The target was a DUF222 domain-containing protein from Actinophytocola.

Target sequence: MSVGNGMGELCGEAEFAELVTAMVNEAAPRLFAVVQELGERVDGRIAAWGMAFEDRADVVCDGATLLGVRSPECACRLLGRDPDVTARLVWVESPPVS

Starting antibody Fv, with heavy (H:) and light (L:) chains each numbered sequentially: VH: QVQLKESGPGLVAPSQSLSITCTVSGFSLKDDFVNWVRQPPGKGLEWLGMIRSSGYTDYNSALKSRLSISKDNSKSQVFLKMNSLHTDDTARYYCARDFLMSLDYWGQGTTLTVSS VL: DIQMTQSPASLSASVGETVTITCRASGNLDNFVAWYQQKQGKSPQLLVYYASNLADGVPSRFSGSGSGTQYSLKINSLQPEDFGSYYCQHDDGDVSTFGGGTKLEIK

The predicted pose of the binder on its target:
């Protein structure tokens, strides 16, 4: 949904800021990471970052960008292939509204 | 500079065993998987198996009874062994690094001829 | 194991043409498909991974697409260096399978 449809200024600054913020919040993907756990809680690393949309995810990992992965869980399949490695899907917690 | 290089016997008689060594550099076998692929003369690619960074192995189901893949992390070497050779095993044998379920770096390959 | 059928088996085309190579599978591949180019006497080289992602250094005239059981490699504006053999590959995390290959020859 676009903001503004008039001649000249679209609206006052405060109203425009609210409309743009609402647009972004409505469209925002969910942020996640894939964490590789080595062994049984021996070590761990962030192997990838991703943005989850309703029906796809875009993922960045070591030396690669994967666009249009079907789900965050598919990224875990790619990054958890070693029996000694468990790939965990970890969602980034949104900061509290203040 | 990721590199893989295969070395093997070249010529082997039927019913004997094959051992091919893949020597790698530019990456660690502790961190990455290595696959073996062969190509008979004038034919397509056939996947043989894989060794994971953990040492866990997977094999082509049709060849599993004759194949063994192992490695020595400290020597940066992966080994392919194949028993009970047939003339149909004549092919060029490649090792390749696994990258996101794909093979991004390949050795130049080594030719095995199985002939009586 | 998944069966992979690659078509066509051979293809003749002129420099500047656009060609498409197709790989069909006996089951859903979930986009775990790679494409390789092999020039005569050389090792294969990765072109595309995860169905549509271009490997580093691969010209943008190459593209991969598809979903489910059917995937394609498209080569726009063929160049002399593009002639050779092409293979699709599926890996399910444990085992891997190659298509039968496509030989692309210059007309």
């Amino acid at each position: 949904m676009s903001v503004g449809n008039g001649m000249g200024e679209l609206c006052g600054e405060a109203e425009f800021a609210e409309l743009v913020t609402a647009m972004v919040n409505e469209a925002a993907p969910r942020l996640f990471a894939v964490v590789q756990e080595l062994g049984e809680r021996v070590d761990g690393r962030i192997a990838a970052w991703g943005m989850a949309f309703e029906d796809r995810a875009d993922v960045v990992c070591d030396g690669a960008t994967l666009l249009g992965v079907r789900s965050p869980e598919c990224a875990c399949r790619l990054l958890g292939r070693d029996p000694d490695v468990t790939a965990r899907l970890v969602w980034v917690e949104s900061p509290p509204v203040s | 500079q990721v590199q893989l290089k295969e070395s093997g016997p070249g010529l082997v008689a039927p019913s004997q065993s094959l051992s091919i060594t893949c020597t790698v550099s530019g990456f660690s076998l502790k961190d990455d998987f290595v696959n073996w692929v062969r190509q008979p003369p004038g034919k397509g690619l056939e996947w043989l198996g894989m060794i994971r960074s953990s040492g866990y192995t997977d094999y082509n189901s049709a060849l599993k009874s004759r194949l063994s893949i192992s490695k020595d992390n400290s020597k940066s070497q992966v080994f392919l062994k194949m028993n009970s050779l047939h003339t149909d095993d004549t092919a060029r044998y490649y090792c390749a690094r696994d990258f996101l379920m794909s093979l991004d770096y390949w050795g130049q390959g080594t030719t095995l001829t199985v002939s009586s | 194991d998944i069966q992979m059928t690659q078509s066509p088996a051979s293809l003749s085309a002129s420099v500047g043409e656009t060609v498409t190579i197709t790989c069909r599978a006996s089951g859903n591949l979930d986009n775990f498909v790679a494409w390789y180019q092999q020039k005569q006497g050389k090792s294969p080289q990765l072109l595309v991974y995860y169905a549509s992602n271009l490997a580093d250094g691969v010209p943008s005239r190459f593209s991969g697409s598809g979903s489910g059981t059917q995937y394609s490699l498209k080569i726009n504006s063929l160049q002399p260096e593009d002639f050779g053999s092409y293979y699709c590959q599926h890996d399910d995390g444990d085992v891997s399978t190659f298509g039968g290959g496509t030989k692309l020859e210059i007309k």

All structures and outcomes here were computed, and none was confirmed by experiment.

The first design carried L:Y50Q, and its predicted effect on binding was detrimental. In CDR-L2, L:Tyr50 had rested against the target's Leu66 and Val69. With glutamine there, the complex could not be modelled reliably. Losing the ring's hydrophobic contact may have been costly, at least with these neighboring residues. The starting antibody remained the reference, the best design so far and the base for the next edit.

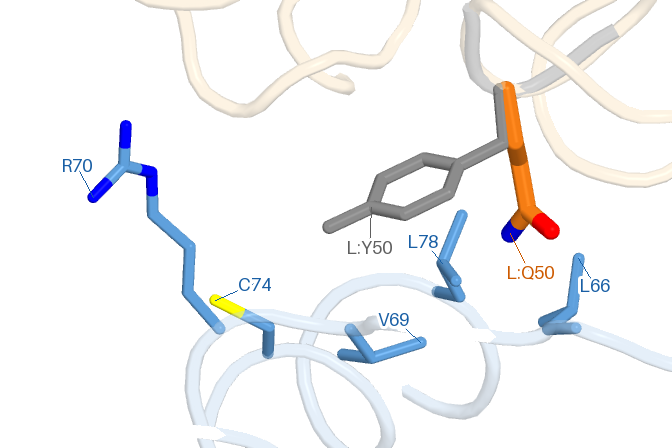
L:Y50Q is laid onto the earlier pose near target Leu66, Val69 and Arg70, with the old side chain gray, the new one orange and target residues blue. The close-ups each come from a single predicted structure, whose polar contacts are dashed; the text counts only contacts that most of the models share.

Once H:D58S was in the sequence, predicted affinity was higher. Neither the aspartate nor the serine at this CDR-H2 position made a consistent contact with the target, so direct contacts did not explain the gain. Removing a negative charge may have acted indirectly, through the loop's shape or electrostatics. This design became the reference.

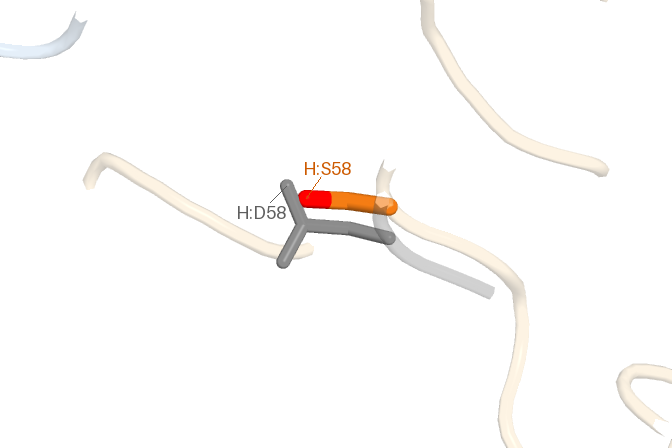
H:D58S is shown with no target residue close enough to draw.

Relative to the reference, L:G93S seemed to leave predicted complex formation unaffected. The backbone of L:Gly93, in CDR-L3, had formed a hydrogen bond with target Arg81. Serine leaned against that arginine instead, and neighboring L:Asp92 lost its backbone hydrogen bond to target Arg77. Those bonds apparently mattered little, or the new packing made up for them. The edit was not kept.

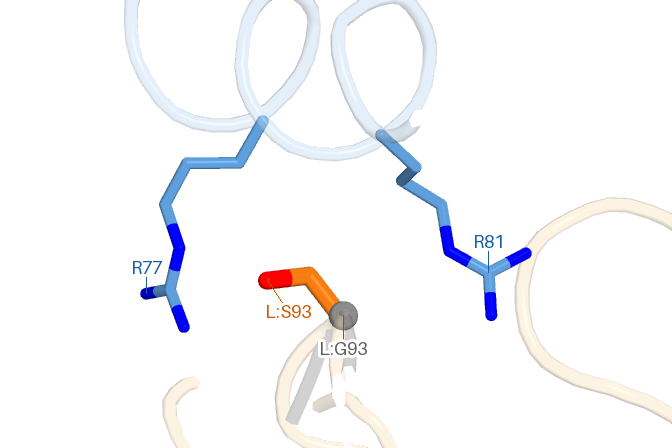
L:G93S is shown beside target Arg77 and Arg81.

The predicted effect of L:N53L on binding was strongly detrimental. L:Asn53, in CDR-L2, had touched target Leu66 and hydrogen-bonded to the backbone of Leu67, both in a strand. The leucine design found no convincing placement on the target. Leucine is close to asparagine in size, but its side chain cannot form hydrogen bonds, which suggests that this stretch of backbone needed a polar partner. Asparagine stayed.

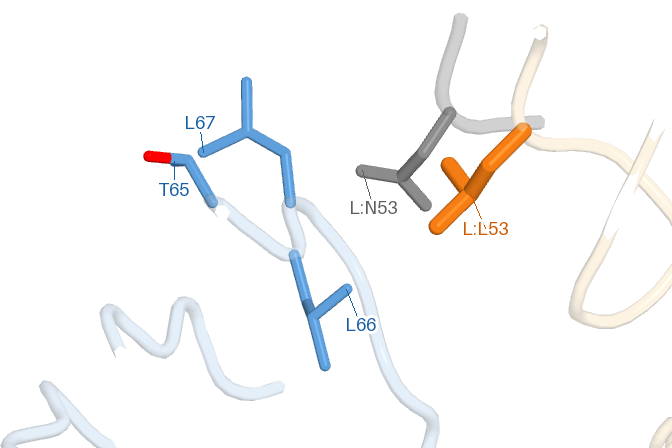
L:N53L is shown next to target Thr65, Leu66 and Leu67.

With H:Y56F in the sequence, expected affinity was essentially unchanged. Tyrosine and phenylalanine at this CDR-H2 position both lay against target Pro83. The two differ only by a hydroxyl group, which seemed to add little to contact with proline's nonpolar ring. The reference kept its tyrosine.

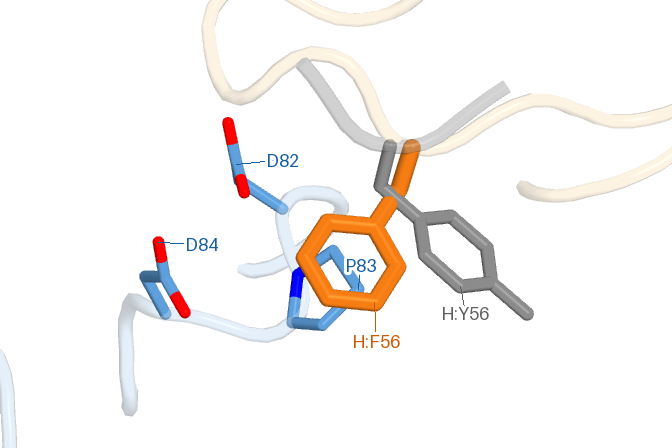
H:Y56F is shown with target Asp82, Pro83 and Asp84.

Compared with the reference, H:S54G/H:M101K was predicted to strongly disfavor complex formation. H:Ser54, in CDR-H2, had held target Asp82 through both backbone and side-chain hydrogen bonds, while H:Met101, in CDR-H3, had nestled against target Arg77, Leu78 and Arg81. No dependable bound structure emerged for the pair. Glycine removed a hydroxyl and lysine brought a positive charge toward two arginines, so either could have done the damage. Both edits were dropped.

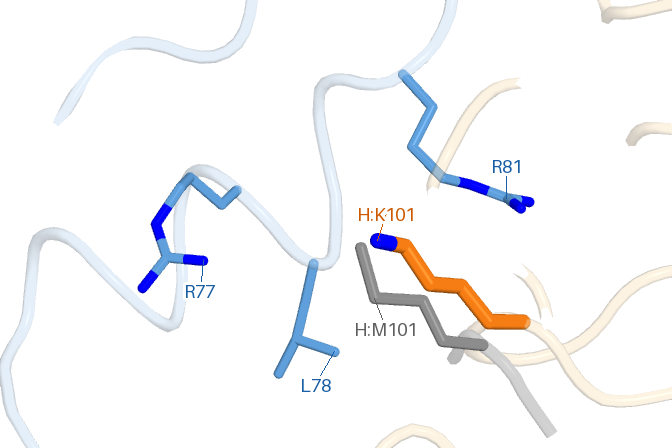
H:M101K is shown among target Arg77, Leu78 and Arg81.

The computed effect of L:Y50S on binding was favorable. In the reference, L:Tyr50 had contacted target Leu66 and Val69 and hydrogen-bonded to the backbone of Arg70. Serine kept only the Leu66 contact, but its neighbors gained others on the target: L:Asn31 formed a hydrogen bond to the backbone of Gly68, L:Phe32 reached Cys74, and L:Asn53 packed against Leu67. Removing the bulky ring may have let the light-chain loops settle more closely. This design became the reference, carrying H:D58S with it.

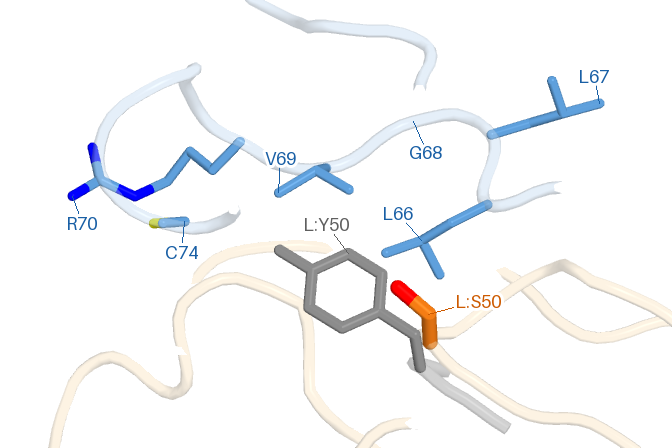
L:Y50S is shown alongside target Leu66 through Arg70 and Cys74.

Once L:Y49K/L:S50Q was in place, predicted affinity was higher. The framework residue L:Tyr49 had hydrogen-bonded to the backbone of target Thr65 and touched Leu66, and lysine kept only the latter contact. Glutamine at L:50 reached further than serine, spanning target Leu66 in the strand and Leu78 in the helix. Elsewhere, H:Phe99 picked up target Gly63, and L:Asn31 picked up Arg70.

Both new side chains have flexible methylene groups that can lie against leucine. Yet the same glutamine had fared poorly in the first design, alongside L:Tyr49 and H:Asp58, so its value apparently depended on the rest of the sequence. Neither edit could be credited alone, and both entered the new reference.

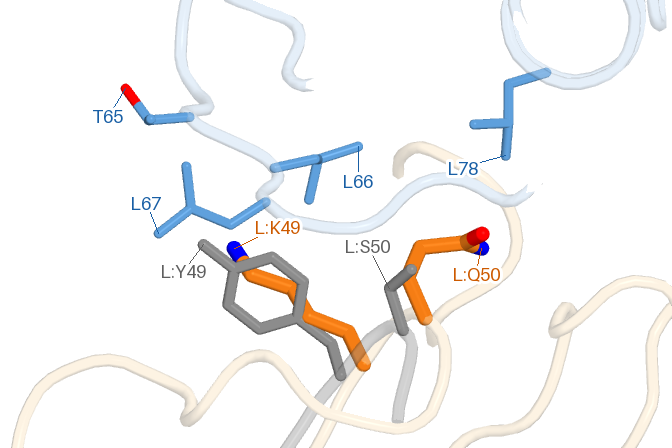
L:Y49K/L:S50Q is shown with target Thr65, Leu66, Leu67 and Leu78.

Relative to that reference, H:S54N/H:F99W seemed to weigh heavily against complex formation in the prediction. H:Ser54 had made its hydrogen bonds to target Asp82 and touched Asp84, and H:Phe99, in CDR-H3, had sat against target Gly63 and Ala64. The edited antibody could not be positioned with confidence. Both replacements were larger, making crowding plausible at either site, though their effects could not be separated. Neither was carried forward.

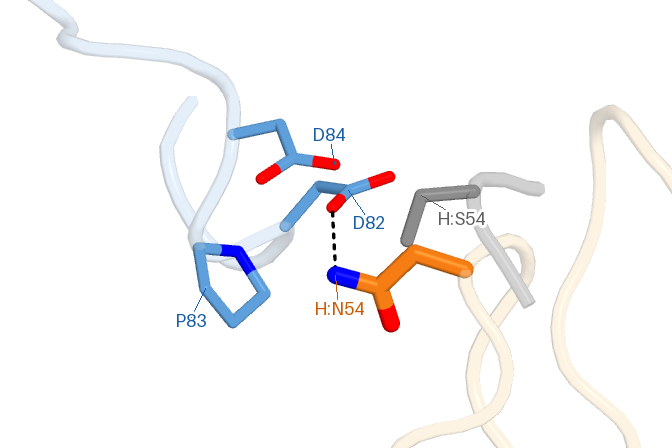
H:S54N is shown near target Asp82, Pro83 and Asp84.

The modelled effect of H:Y56S/L:G93N on binding was neutral. Serine at H:56 still touched target Pro83, suggesting that an aromatic ring was not essential there. L:Gly93 had only grazed target Arg81 in this reference, and asparagine made no lasting contact. Together with the earlier single edits, this pointed to two tolerant positions. The reference stood.

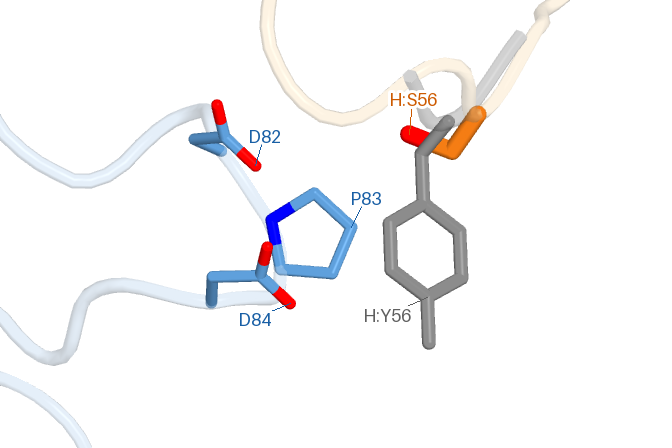
H:Y56S is shown beside target Asp82, Pro83 and Asp84.

After L:L29I was introduced, predicted affinity stayed about the same. Neither leucine nor isoleucine at this CDR-L1 position engaged the target consistently. Exchanging two hydrophobic side chains of equal size probably left the loop much as it was, and the edit was not adopted.

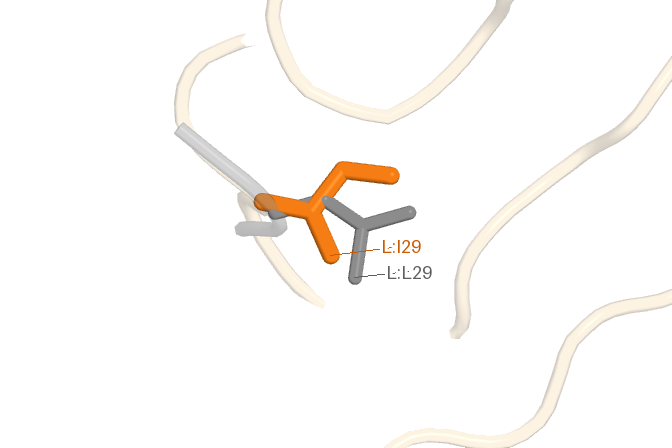
L:L29I is shown without target residues, as none lay close enough to draw.

Against the reference, L:D30S was predicted to sharply disfavor complex formation. L:Asp30, also in CDR-L1, had formed a salt bridge with Arg77 and touched Cys74 on the target's helix. With serine, the model gave no trustworthy binding arrangement. A short, neutral side chain cannot replace that charge pairing, which was the likely reason for the loss. Aspartate was retained.

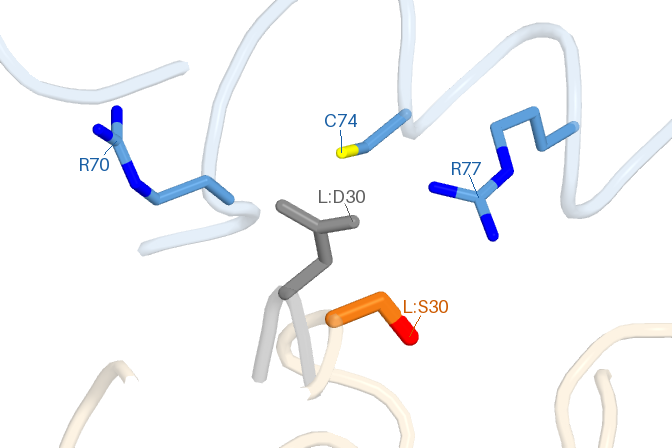
L:D30S is laid onto the earlier pose near target Arg70, Cys74 and Arg77.

The predicted effect of H:S54R/L:D92L on binding was detrimental. Arginine at H:54 formed a salt bridge with target Asp84 and lay against Leu38 and Asp82, but gave up serine's hydrogen bonds to Asp82. In CDR-L3, position L:92 only brushed target Arg77, whether aspartate or leucine.

Elsewhere, H:Tyr56 and the L:Gly93 backbone gained hydrogen bonds to target Asp84 and Arg81, respectively, and target Leu66 gained contact with H:Leu100 while losing L:Asn53. The additions may not have repaid the lost bonds to Asp82, although a cost from L:D92L could not be excluded. The pair was set aside.

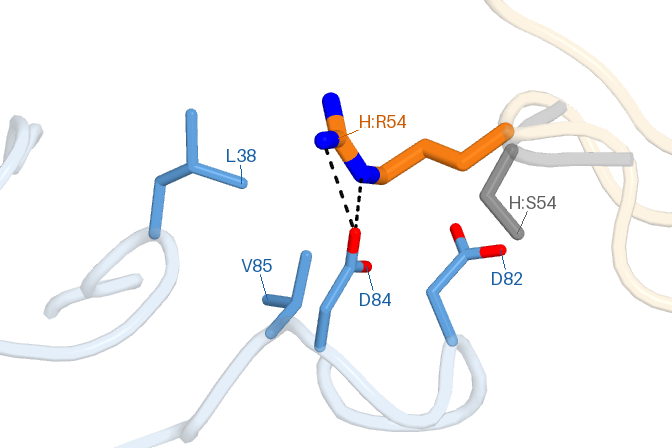
H:S54R is shown with target Leu38, Asp82, Asp84 and Val85.

Once H:S54P/H:M101L was in the sequence, expected affinity was far lower, and the bound structure was too uncertain to interpret. Proline has neither the hydroxyl nor the backbone NH that serine could offer target Asp82. Leucine, branched and less flexible than methionine, may also have fitted poorly where H:Met101 had met target Leu78 and Arg81. The blame could not be divided, and the reference was unchanged.

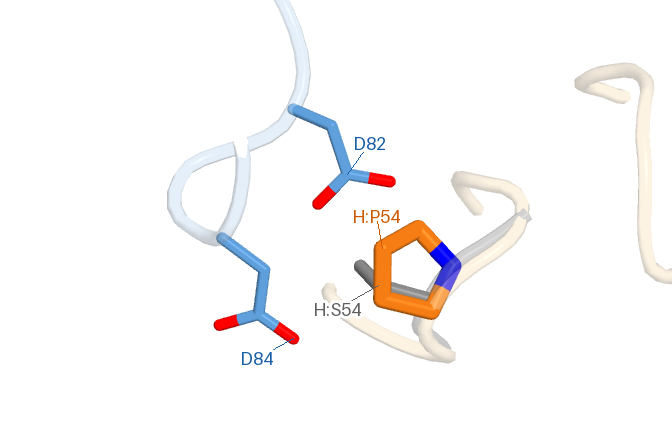
H:S54P is laid onto the earlier pose beside target Asp82 and Asp84.

Relative to the reference, H:L100F seemed to disfavor complex formation in the model. H:Leu100, in CDR-H3, had packed against target Leu78 and Leu79. Phenylalanine kept both and added Cys61 and Leu66, while H:Tyr56 gained a hydrogen bond to target Asp84. However, target Asp82 lost its contact with H:Phe33 and its hydrogen bond with H:Ser53, and H:Phe99 lost target Gly63. The larger ring suited the hydrophobic patch chemically but may have shifted the heavy chain away from more useful contacts. Leucine stayed.

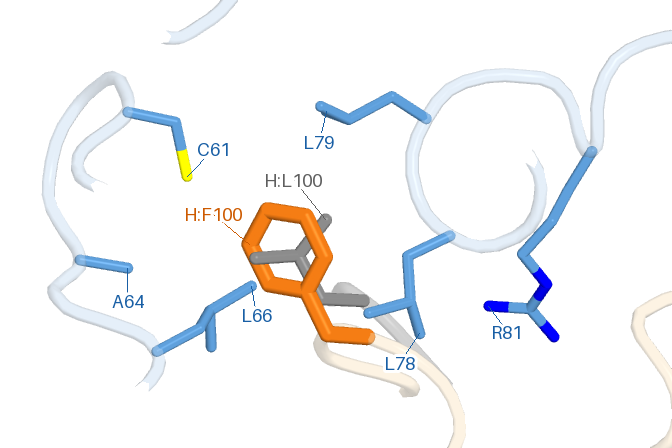
H:L100F is shown among target Cys61, Leu66, Leu78 and Leu79.

The best design overall was the one produced by L:Y49K/L:S50Q. It differed from the starting antibody by H:D58S/L:Y49K/L:Y50Q and was predicted to bind far better, with moderate confidence in its modelled interface.

Final sequence: VH: QVQLKESGPGLVAPSQSLSITCTVSGFSLKDDFVNWVRQPPGKGLEWLGMIRSSGYTSYNSALKSRLSISKDNSKSQVFLKMNSLHTDDTARYYCARDFLMSLDYWGQGTTLTVSS VL: DIQMTQSPASLSASVGETVTITCRASGNLDNFVAWYQQKQGKSPQLLVKQASNLADGVPSRFSGSGSGTQYSLKINSLQPEDFGSYYCQHDDGDVSTFGGGTKLEIK

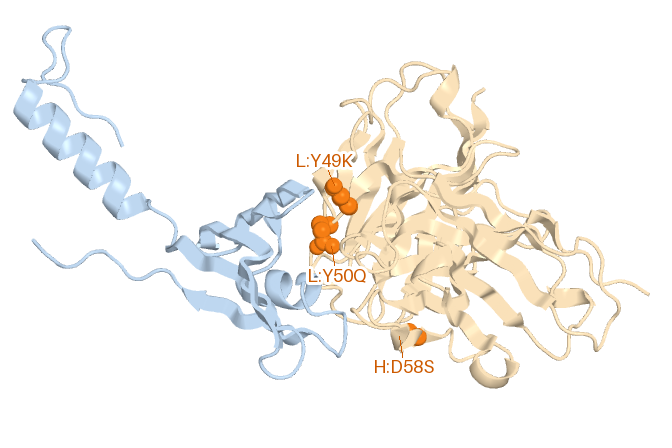
The whole final complex is shown with the target pale blue, the binder pale orange and the side chains changed by H:D58S/L:Y49K/L:Y50Q as orange spheres.

Against this target, the predictions favored acidic partners for two arginines: L:Asp30 for Arg77, and H:Asp98 and L:Asp91 for Arg81, though only the first was tested by an edit. They also favored small hydrogen-bond donors, H:Ser53 and H:Ser54, at target Asp82. Every design that replaced H:Ser54 fared worse, although each carried a second edit. Along the target's strand, the preferred design offered the polar amides of L:Asn53 and L:Asn31 to the backbone of Leu67 and Gly68.

Hydrophobic packing came from H:Phe99 at target Gly63 and Ala64, and from H:Leu100, H:Met101 and L:Phe32 around target Leu78. Beside target Leu66, the flexible pair L:Lys49 and L:Gln50 did better than two tyrosines. Serine was preferred to aspartate at H:58, while H:56, L:29 and L:93 tolerated the replacements tried. The predictions argued against removing the charge at L:30, putting a nonpolar residue at L:53, or adding bulk at H:100, where extra contacts came at the expense of the hold on target Asp82.